# Designing a minibinder for dihydropteroate synthase

The target, dihydropteroate synthase from Lentisphaerota: MFDLTGFLKNTPSPKIMGIVNTTAESFSREHCPTADSALARGLAHLDCGADLLDIGGESTRPGAKECSGDLEMNRVLPVVRNLLKVHPELVISVDTRHKEVAKAALLAGAKIINDVSMLRHSPEIADLVAENGAALILSHSRGTPENMNDPEYCTYPAGVARMVADELAAAREKACAAGVKKSNIMLDPGFGFAKTPEQNWELIEEVEKIDDPGNLLIGVSRKSFLGFLTGESDPARRGGETLALELIMAVRKIGMIRTHAVRELHNALMVMRKTGVL

The starting binder: SEEVDELKEEIFRLLAKIASKLVERGDELADDDDDDDEDLDIFSRMFSMYTAQLNFYLDLDEDDDDFIDKLSELIDKLRKLLEKIEEVFDNR

All structures and outcomes here are computed by a structural model, so they are plausible predictions that no experiment has checked.

## The two binder helices and the target's F27 loop

Q: What does S20L+S44L, one replacement in each of the first two helices, do to the starting design?

A: It is predicted to weaken binding. Binder S20 lies against target A44 and D47 and hydrogen-bonds to R263, whereas leucine keeps only A44. Position 44 trades target F27 for C32, and binder F12 loses three of its four partners. The larger side chains may shift the helices, though neither can be blamed alone. The starting design remains the template, the running best on which each variant is built.

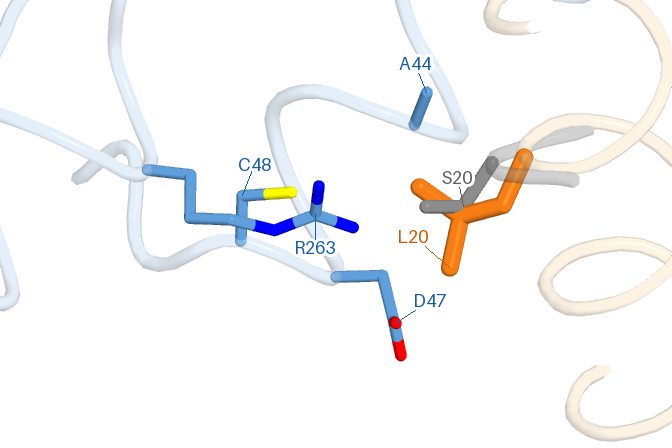
S20L beside target A44, D47, C48 and R263, with the old side chain in gray, the new one in orange and target residues in blue. These views use one predicted model apiece and draw its polar contacts as dashes; the description keeps to bonds found in a majority of the models.

Q: How does G26F, in helix 1, fare?

A: This variant scores above the template and replaces it. Glycine only grazes target F27, while phenylalanine rests against loop residues E25, S26 and F27. The added buried surface probably outweighs the loss of binder E24's salt bridge to R263 and L40's contact with F27.

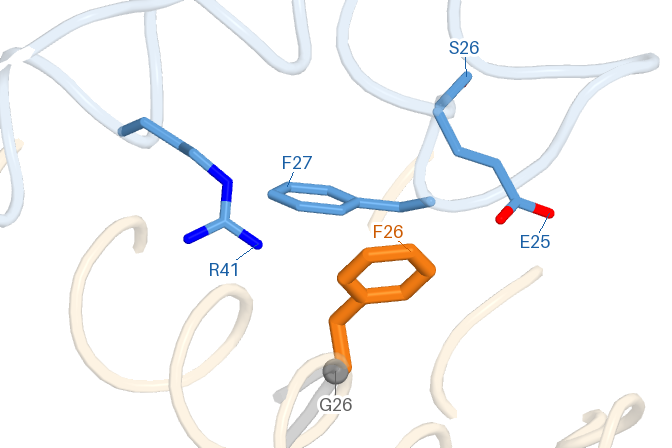
G26F with target E25, S26, F27 and R41.

## The target surface around L43

Q: What follows from F47L in helix 2?

A: The variant is expected to be a much weaker binder. The binder's phenylalanine spans target L39, A40 and L43, but leucine hardly reaches A40. Both are hydrophobic, so this patch appears to need the size of the ring.

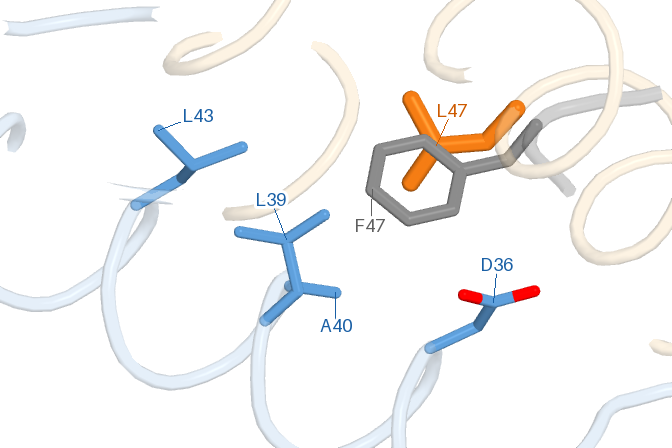
F47L with target D36, L39, A40 and L43.

Q: What about A16M+E24D, both in helix 1?

A: Together they are predicted to strengthen binding, and both are carried forward. A16 only brushes the target, whereas the long, flexible methionine settles against L43, L46 and D47. E24 has no lasting contact in the template, while D24 forms a salt bridge with target R263. Either change could account for the gain.

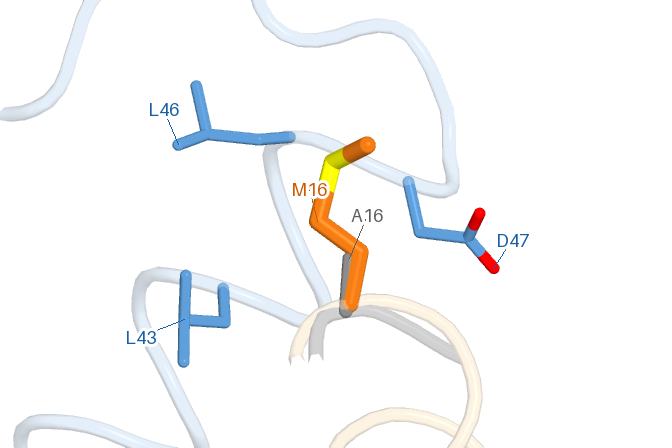
A16M with target L43, L46 and D47.

## The target surface from D36 and L39 to V86

Q: How does K8A in helix 1 with N55M in helix 2 compare?

A: The pair scores about level with the template and is not kept. Alanine gives up K8's faint touch on target V86. Methionine exchanges N55's hydrogen bond to target N82 for packing against N82 and K85, possibly an even trade.

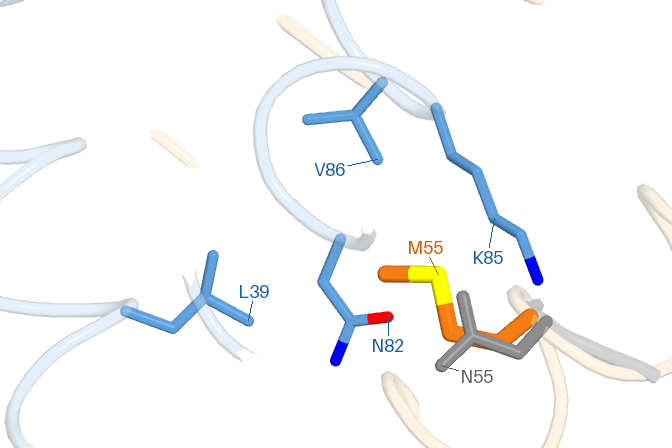
N55M with target L39, N82, K85 and V86.

Q: What is the effect of L15N+D24P+T51V, spread over both helices?

A: It scores far below the template. P24 cannot make D24's salt bridge to target R263, and V51 barely keeps T51's contact with L39. N15 meets target L43 more closely than leucine does, but sets a polar group against a hydrophobic one. Binder L22, F26 and D41 also lose contacts with the F27 loop. Proline may distort helix 1, although its share is not isolated.

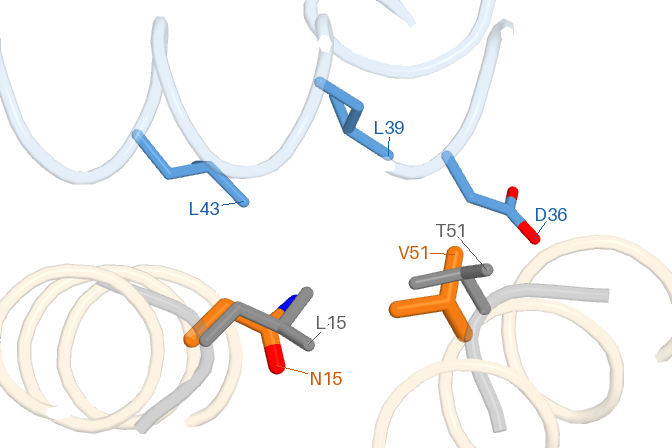
T51V and L15N with target D36, L39 and L43.

Q: What does S48F+T51I do in helix 2?

A: Predicted binding is essentially unchanged, so the template stays. F48 gives up serine's hydrogen bond to target D36 but covers C32, D36 and A40, and I51 touches L39 as threonine does. Binder S44 loses F27 and C32, and M16 loses L43, which may offset the ring's added surface.

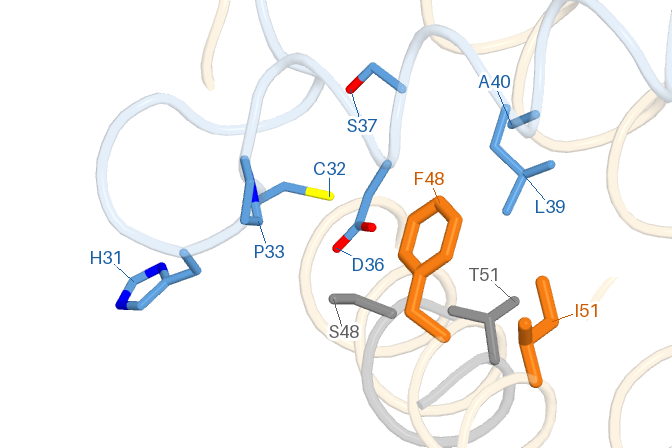
S48F and T51I with target residues including C32, D36, L39 and A40.

## The binder's loop and second helix

Q: Where does D32N in the loop, combined with I42E in helix 2, leave the design?

A: It scores about the same and is set aside. Neither binder position holds a steady target contact before or after, which probably explains why these changes in charge matter so little.

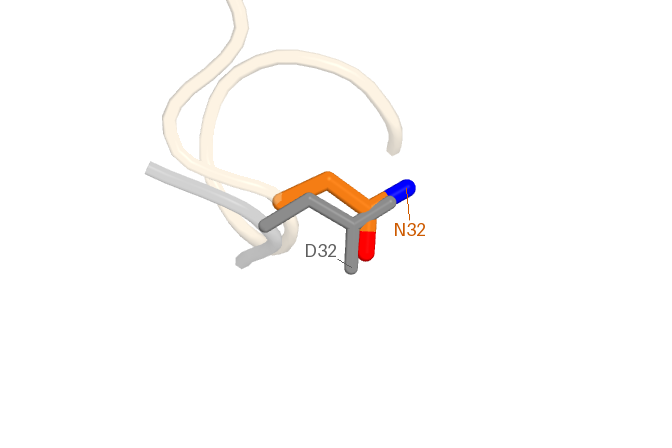
D32N, with no target residue near enough to be drawn.

Q: What happens with L40I+D59K, both in helix 2?

A: A weaker binder is expected. Position 40 makes no lasting contact here with either side chain. Binder D59, however, pairs with target K85, and lysine removes that salt bridge while bringing a like charge nearby. The charge reversal is the likelier cause.

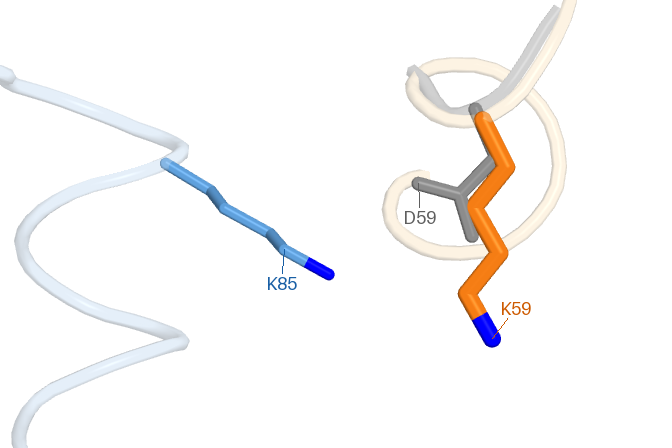
D59K with target K85.

Q: How does D41Y+F47V+S48V, all in helix 2, turn out?

A: It is predicted to weaken binding greatly. Y41 lies along target S28, H31 and C32 but gives up aspartate's hydrogen bond to S28. V48 still touches D36 without hydrogen-bonding to it, and V47 loses all three of phenylalanine's partners. Given F47L, shrinking position 47 is probably a major cause.

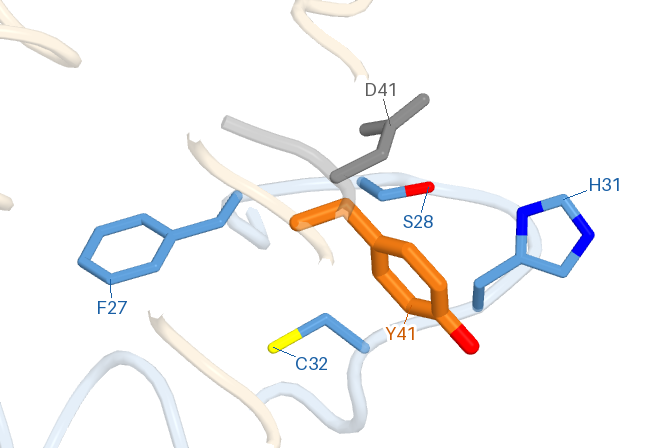
D41Y with target F27, S28, H31 and C32.

## The binder's first helix

Q: What does F12V+D24E+F26I do?

A: It scores below the template. Binder F12 reaches target L43, L46, V86 and H87, while valine retains only V86. I26 keeps F27 but loses S26, and E24 fails to hold D24's salt bridge to R263. The smaller side chains at 12 and 26 plausibly bury less surface, but the three effects cannot be separated.

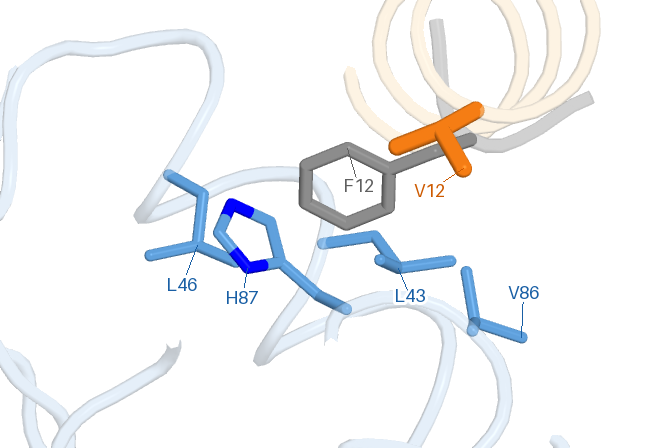
F12V with target L43, L46, V86 and H87.

## The middle of the second helix

Q: How does S48P compare?

A: Binding is predicted to be far weaker. Proline still touches target D36 but loses serine's hydrogen bond, and the neighbouring binder residues S44 and F47 lose C32 and L39 respectively. The S48F variant lacks that bond too and holds level, so the likelier problem is proline itself, which has no backbone NH to support the helix.

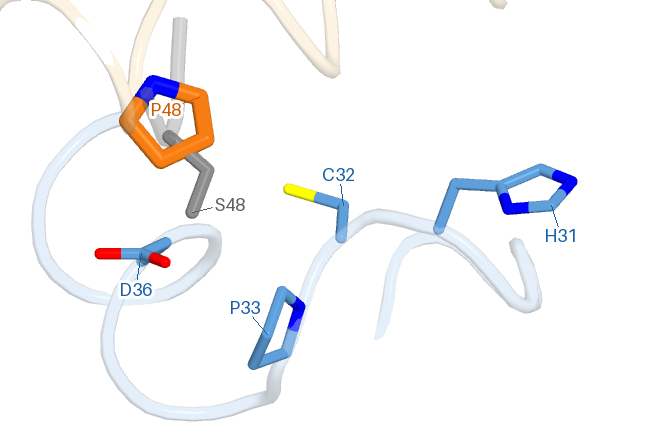
S48P with target H31, C32, P33 and D36.

Q: What does R45S do on its own?

A: It makes no clear difference to predicted binding and is not kept. Arginine rests against target H31, while serine only skims it, suggesting that this contact contributes little.

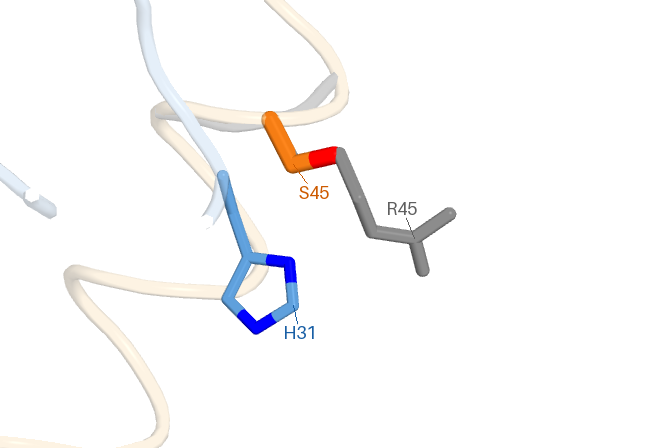
R45S with target H31.

Q: What about R45S+T51I+N55M?

A: This variant is expected to be a stronger binder and becomes the template. S45 and I51 keep their predecessors' contacts with target H31 and L39, and M55 replaces the hydrogen bond to N82 with packing against N82 and K85. Binder L15 gains V86, while L54 loses V86 and F47 loses L39. Each replacement has appeared in a variant that held level, and the contacts do not clearly explain why the combination does better. Two neighbouring hydrophobic side chains at 51 and 55 may support each other.

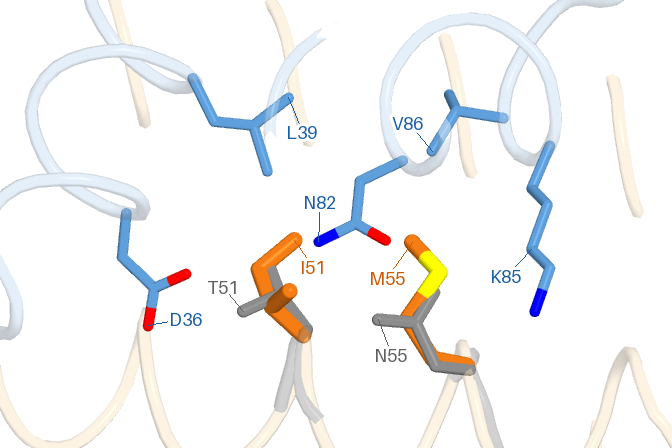
N55M and T51I with target D36, L39, N82, K85 and V86.

## What the target wants

That last variant is the best overall. It carries A16M+E24D+G26F+R45S+T51I+N55M and scores far above the start, with a confidently predicted interface.

Its sequence: SEEVDELKEEIFRLLMKIASKLVDRFDELADDDDDDDEDLDIFSSMFSMYIAQLMFYLDLDEDDDDFIDKLSELIDKLRKLLEKIEEVFDNR

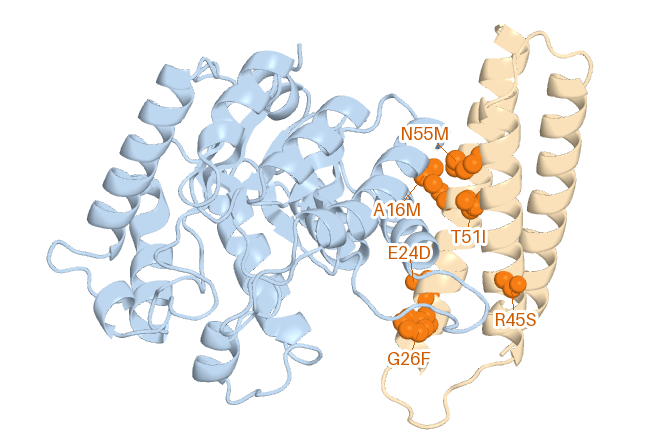
The final complex, with the target in pale blue, the binder in pale orange and side chains that differ from the start as orange spheres.

The predictions favor large hydrophobic side chains at the binder's main contacts. The clearest evidence is for phenylalanine at 26, against the target's E25–F27 loop, and at 47, over A40. F12 and M16 cover target L43 and L46, while I51 and M55 meet L39, N82 and K85, though these four are tested only in combinations.

Around them, the favored design places acidic residues opposite the target's basic ones: D24 with R263, D27 with R41 and D59 with K85. Binder S20, D41 and S48 hydrogen-bond to target D47, S28 and D36 respectively. Positions 8, 32, 42 and 45 appear tolerant of the replacements tried.

The predictions argue against shrinking the aromatic residues, putting proline in the contacting helices, placing a positive charge opposite K85, and enlarging S20 and S44 together to leucine.